Scientist: The target is a Nudix hydrolase domain-containing protein from the bacterial candidate phyla: MEIMNTTILIIGVVKKDNQVLLRKKLPGAGPYKELWYLFGGKIELEKEAPEEIIQKTIKEQAGIDVKMTQRFGWDTEIKPNEQGVETFYLYLDTLCEYISGELKPGPGIFYLEWADIEKLREYKLNPPSKKLFRRIGYLKD

The starting nanobody, numbered sequentially along its chain, is: QVQLQESGGGLVQPGGSLRLSCAASGSVSSILGTGWYRQPPGKQREWVATIFRDGYILYADSVKGRFAISRDNAKNTVYLQMNDLKPEDTAVYYCNAMLRPGDSWGQGTQVTVSS

Here is the predicted structure of the unmutated complex.
């Protein structure tokens, strides 16, 4: 069987009114420049449905209840994983609407912030998130 | 605009203690969190600890249990109490204030742990 190592991630754009939720990871060794990220969960065979995975991930990392309401499409990338193995990544991009709760940073989360969609240019977004925001029209260029 | 002034660095023996201070001035009400980073010789700057505006505190694993971050709101000053110091704690320590947008940094204070 000739298949490349594959990782499927469900990505959640968490929206409340005219804002999206962004996160910073714990600071690592290296430069002081910091990137902002969206939320993502790994989809594995024989596990929860994708919408359950992303809703649970957001609850764990941000402490809020959301509902996945829309699919924004998909994107792909080929890059080495953490073990250096060339891996095909499939990103399933979704809209997750805020329902309730107050922000509580979970494990691995340094900071959480509601960002005005109109001001997303002020955030140094990681490249996949920047690409997604351009595709869905939240970031104009 | 926020300015940061560090103090309290110096030379100390292994097992000793130091307290670093970071005094903030300017638009201090805009600070979302204040913390400490360090740059060991020949290595990249790394995060040490942060205290956020709401009082929430985070530590890097390497200093947890030995370092304590605290804040005096009346003086707009954040402290880093460093106990049980080890040679690997030798670094230039930088104060950092989280702002929107971006951050403000102090000029750094040298901590040297050597017998």

Colleague: All structures and effects on binding here are computed, not measured.

Scientist: What does D103->E do in the nanobody's CDR3?

Colleague: D103 sits near the target's E34, another negative charge. The mutation gives a large predicted loss, with no reliable placement of the nanobody. The longer side chain may bring the like charges closer or simply fit poorly.

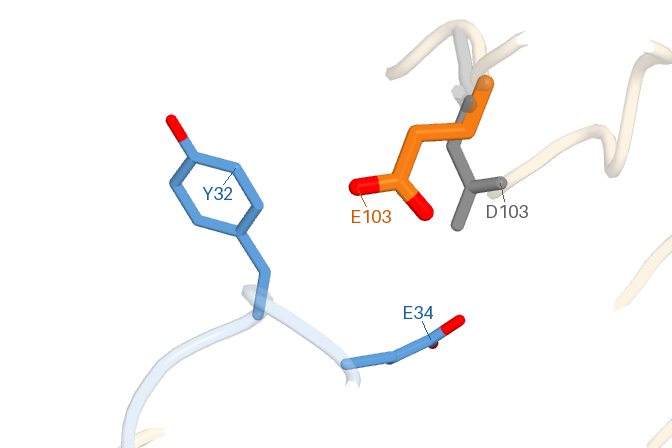
D103->E overlaid on the earlier pose near target Y32 and E34, with the old side chain gray, the new one orange and target residues blue. These views use one predicted model apiece and draw its polar contacts as dashes; the text counts only contacts that most of the models share.

Scientist: What about T34->I + L99->K?

Colleague: Neither T34 in CDR1 nor L99 in CDR3 touches the target consistently. Predicted affinity is much higher, and this becomes the working design. The new residues make no steady contact either, but binder L32 now meets target W36, binder Y37 meets Y32, and binder M98 meets K24. The effect may be indirect, through loop positioning, and neither mutation can be credited alone.

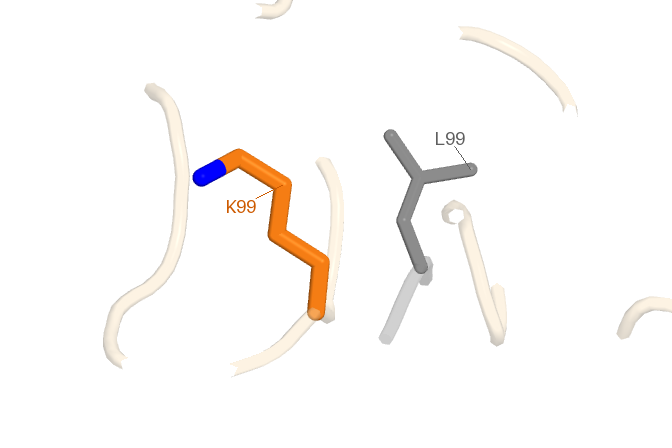
L99->K, with no target residue near enough to draw.

Scientist: With those two in place, how does R100->S fare?

Colleague: R100 in CDR3 forms salt bridges with target E113 and E122 and rests against Y123. Predicted binding is sharply reduced, and the pose becomes uncertain. Serine probably lacks both the reach and the positive charge that suit this acidic patch.

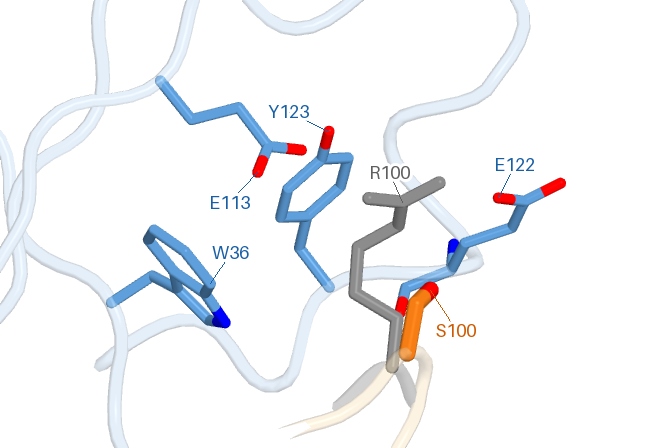
R100->S overlaid on the earlier pose, with target W36, E113, E122 and Y123.

Scientist: And D103->N?

Colleague: In the working design, D103 lies against target Y32 and E34, with a hydrogen bond to Y32 and a backbone hydrogen bond to E34. There is a large predicted loss, and no dependable complex emerges. Asparagine removes the like charge at nearly the same size, so the carboxylate itself seems useful despite its acidic neighbor.

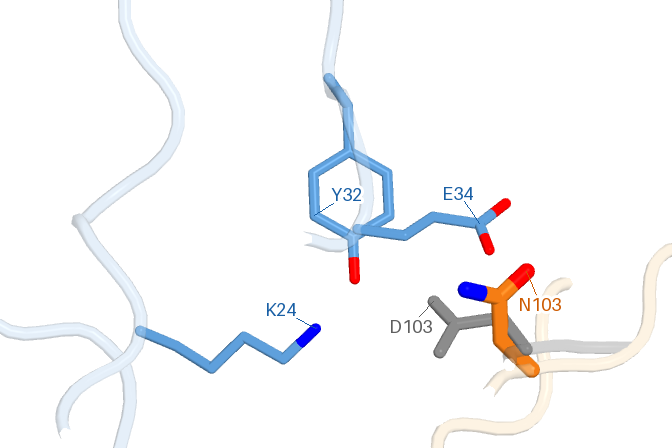
D103->N overlaid on the earlier pose, with target K24, Y32 and E34.

Scientist: What happens with L58->N + R100->Y?

Colleague: L58 in CDR2 touches target F110, while R100 pairs with the target's two glutamates. Predicted affinity is far lower, without a clear binding mode. The variant gives up a hydrophobic side chain and a positive charge together, and either could matter.

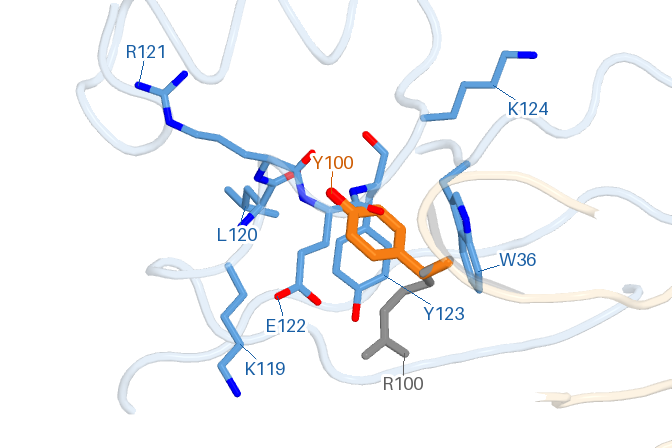
R100->Y from the double variant, overlaid on the earlier pose near target W36, E122, Y123 and K124.

Scientist: How about G102->L + D103->S?

Colleague: In CDR3, G102 only grazes target E34, and D103 hydrogen-bonds to Y32 and E34. Predicted binding is greatly reduced, and the new contacts cannot be trusted. Leucine may restrict a loop that needs glycine's flexibility, or serine may be a poor substitute for the carboxylate.

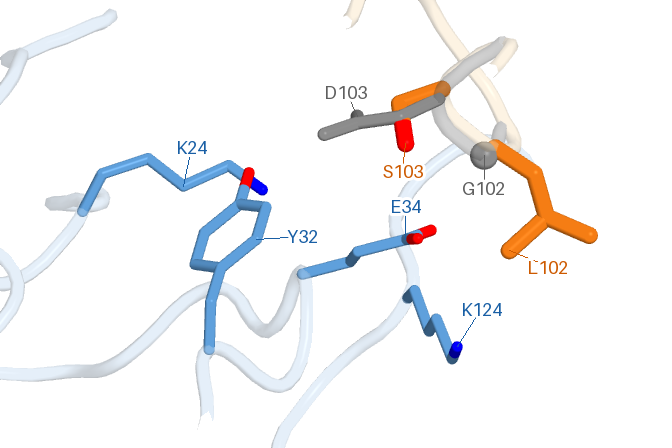
G102->L + D103->S overlaid on the earlier pose, with target K24, Y32, E34 and K124.

Scientist: And R100->Y by itself?

Colleague: This replaces the arginine contacting target E113, E122 and Y123 while keeping binder L58. It produces a large predicted loss, with no settled pose. Tyrosine offers bulk but no salt bridge, so, together with the serine result, it suggests a need for a long, positive side chain.

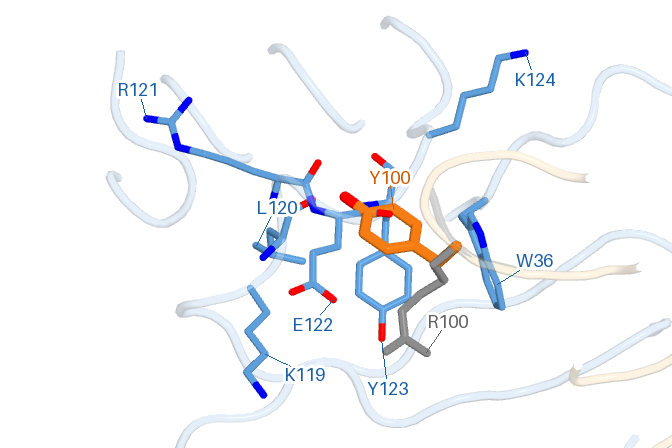
R100->Y alone, overlaid on the earlier pose near target W36, E122, Y123 and K124.

Scientist: What does F52->Y do?

Colleague: F52 in CDR2 sits against the rings of target F110 and Y111. Predicted affinity is much lower, and the nanobody's placement is unreliable. Only a hydroxyl is added, which may be too bulky or too polar for this aromatic contact.

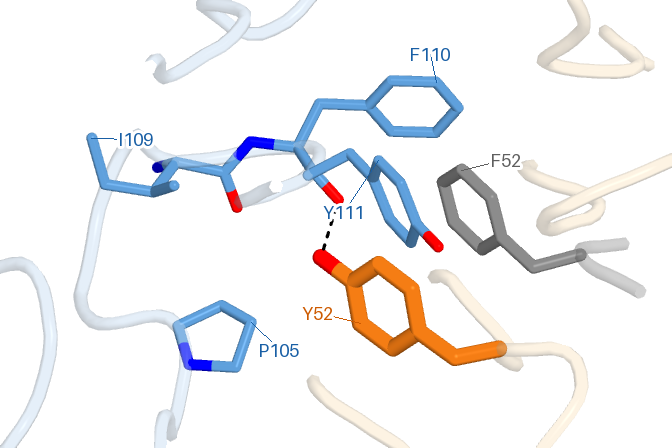
F52->Y with target P105, I109, F110 and Y111.

Scientist: And Y56->R, in the same loop?

Colleague: Y56 has no consistent contact with the target. This is a predicted gain, and R56 joins the working design. It hydrogen-bonds to the backbone of target F110, probably because its long, flexible side chain can bring a donor to a carbonyl that tyrosine does not engage.

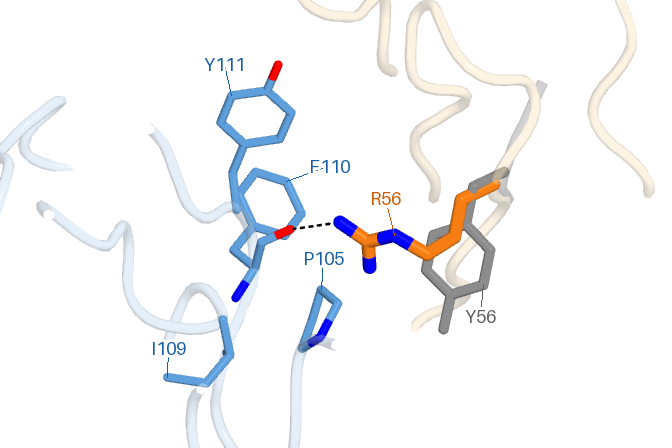
Y56->R with target P105, I109, F110 and Y111.

Scientist: What comes of F52->I + L58->P?

Colleague: Both original residues touch target F110, and F52 also touches Y111. The predicted loss is large, leaving no credible pose. Isoleucine removes an aromatic face and proline may distort the backbone, but their effects cannot be separated.

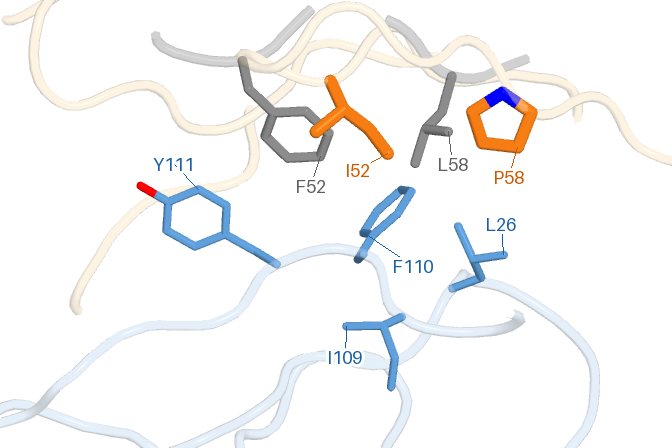
F52->I + L58->P with target L26, I109, F110 and Y111.

Scientist: How does L32->V + R56->K compare?

Colleague: L32 in CDR1 contacts target W36 and Y111, and R56 bonds to the F110 backbone. Predicted binding is reduced. V32 keeps Y111 but loses W36, while K56 loses the hydrogen bond and only brushes target P105. Both keep their chemical class, so shorter reach at either position could be responsible.

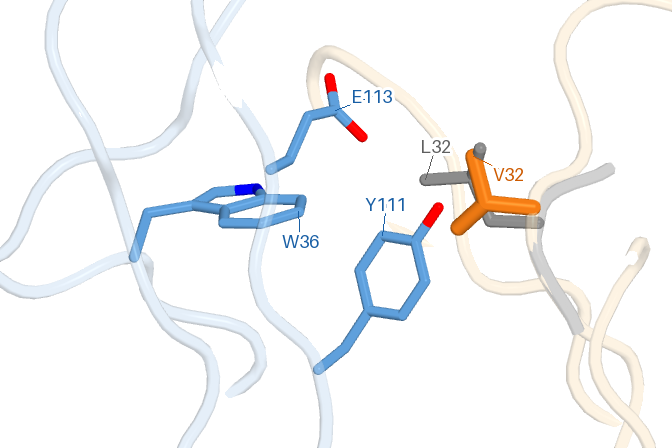
L32->V with target W36, Y111 and E113.

Scientist: What about L58->V + D103->R?

Colleague: L58 rests on target F110, and D103 engages Y32 and E34. Predicted affinity is far lower. V58 still touches F110, and R103 forms a salt bridge with E34, but it no longer contacts Y32. Binder L32, Y37 and R100 also lose their packing against target W36, Y32 and E122, respectively. The new charge pair apparently cannot offset this wider disruption, to which either mutation may contribute.

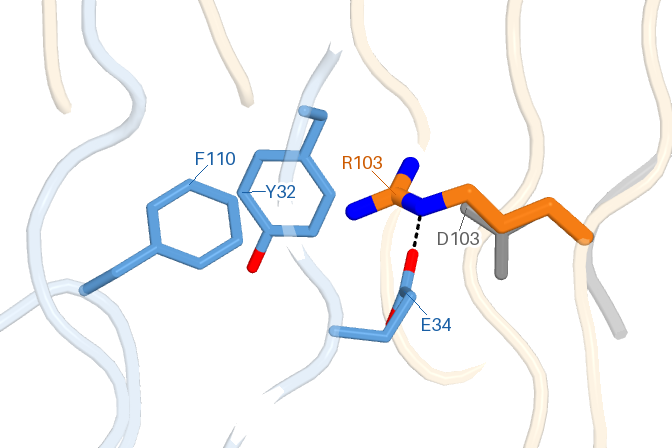
D103->R with the old binder overlaid on the new pose, showing target Y32, E34 and F110.

Scientist: And R56->P + D103->E?

Colleague: R56 hydrogen-bonds to the target's F110 backbone, and D103 to its Y32 and E34. Predicted binding is severely reduced, with no well-defined complex. Proline cannot supply arginine's hydrogen bond, though D103->E was already damaging alone in the starting design and might suffice here.

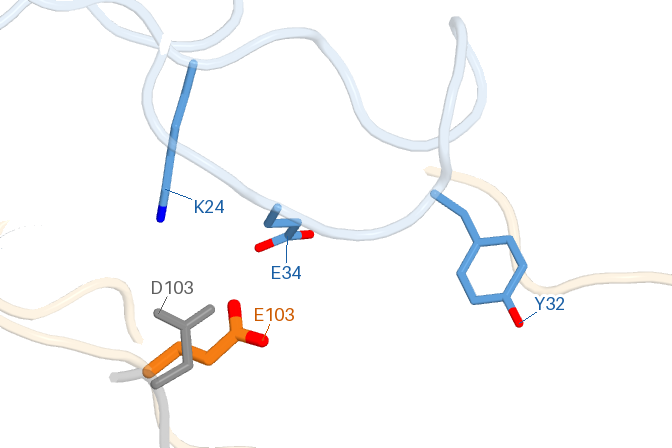
D103->E with target K24, Y32 and E34.

Scientist: What does P101->A do?

Colleague: P101 in CDR3 makes only glancing contact with target E122 and K124. Predicted binding is improved, so the working design takes A101. Its backbone hydrogen-bonds to that of E122. Neighboring R100 gives up its salt bridge and packing with E122, but gains a hydrogen bond to target Y123 and backbone hydrogen bonds with W36 and K124. Removing proline's ring probably lets the loop settle along the target's main chain.

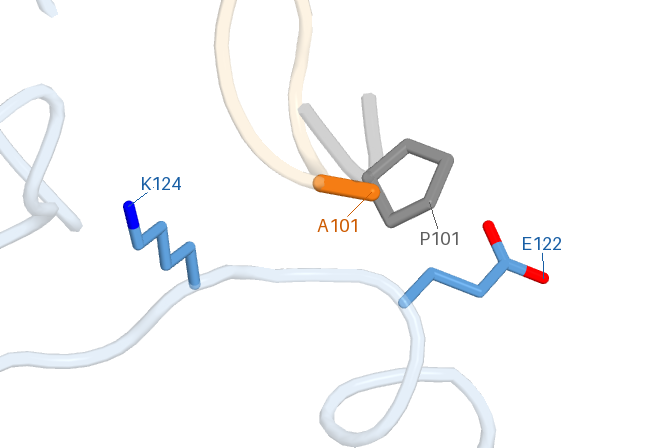
P101->A with target E122 and K124.

Scientist: And A101->V from there?

Colleague: A101 holds that backbone bond to target E122. With valine, predicted affinity is lower. It touches E122 but loses the hydrogen bond, suggesting that a branched side chain keeps the backbones apart.

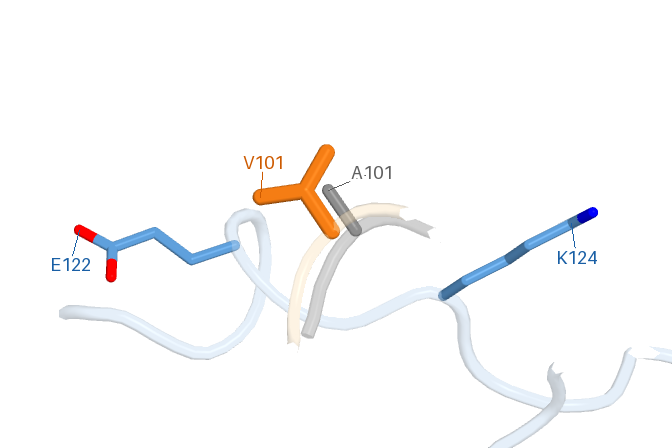
A101->V with target E122 and K124.

Scientist: How does F52->L fare?

Colleague: F52 spans target F110 and Y111. The result is a large predicted loss. L52 retains only Y111, and binder W47 loses contact with target L26. Given the tyrosine result too, this site seems to need phenylalanine's flat, wholly nonpolar ring.

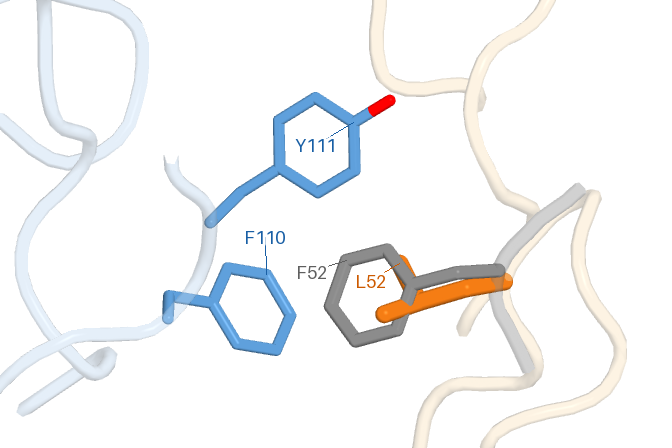
F52->L with target F110 and Y111.

Scientist: Which design is best overall?

Colleague: The one carrying T34->I + Y56->R + L99->K + P101->A, with a confidently modelled interface and predicted affinity far higher than at the start: QVQLQESGGGLVQPGGSLRLSCAASGSVSSILGIGWYRQPPGKQREWVATIFRDGRILYADSVKGRFAISRDNAKNTVYLQMNDLKPEDTAVYYCNAMKRAGDSWGQGTQVTVSS

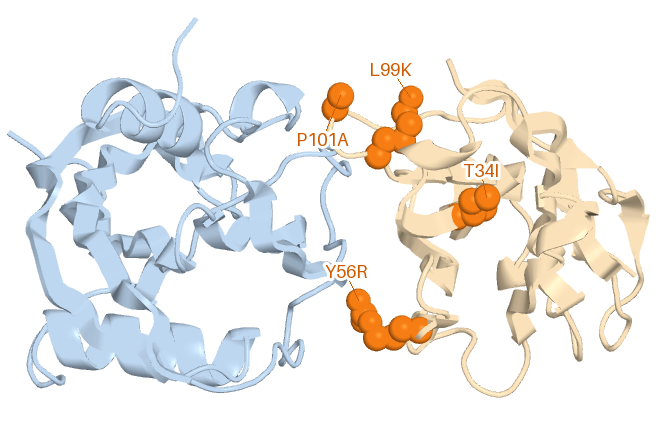
The final complex, with the target pale blue, the binder pale orange and side chains that differ from the start as orange spheres.

Scientist: So what does this target want from a binder?

Colleague: The predictions favor a largely hydrophobic surface around target F110 and Y111, supplied by binder W47, T50, F52, L58 and M98, with arginine at 56 reaching the F110 backbone. Binder L32 spans target W36 and Y111, while framework Y37 and W105 rest against target Y32.

In CDR3, they favor arginine at 100 for target E113 and Y123, a small alanine at 101 for backbone pairing with E122, and aspartate at 103, which in the final model hydrogen-bonds to target Y32 and forms a salt bridge with K24. Binder I34 and K99 are favored as a pair, though neither makes steady contact.

They disfavor altering the ring at binder position 52, removing the charge at 100, placing proline or valine at 101, and replacing D103 merely because a like charge lies nearby.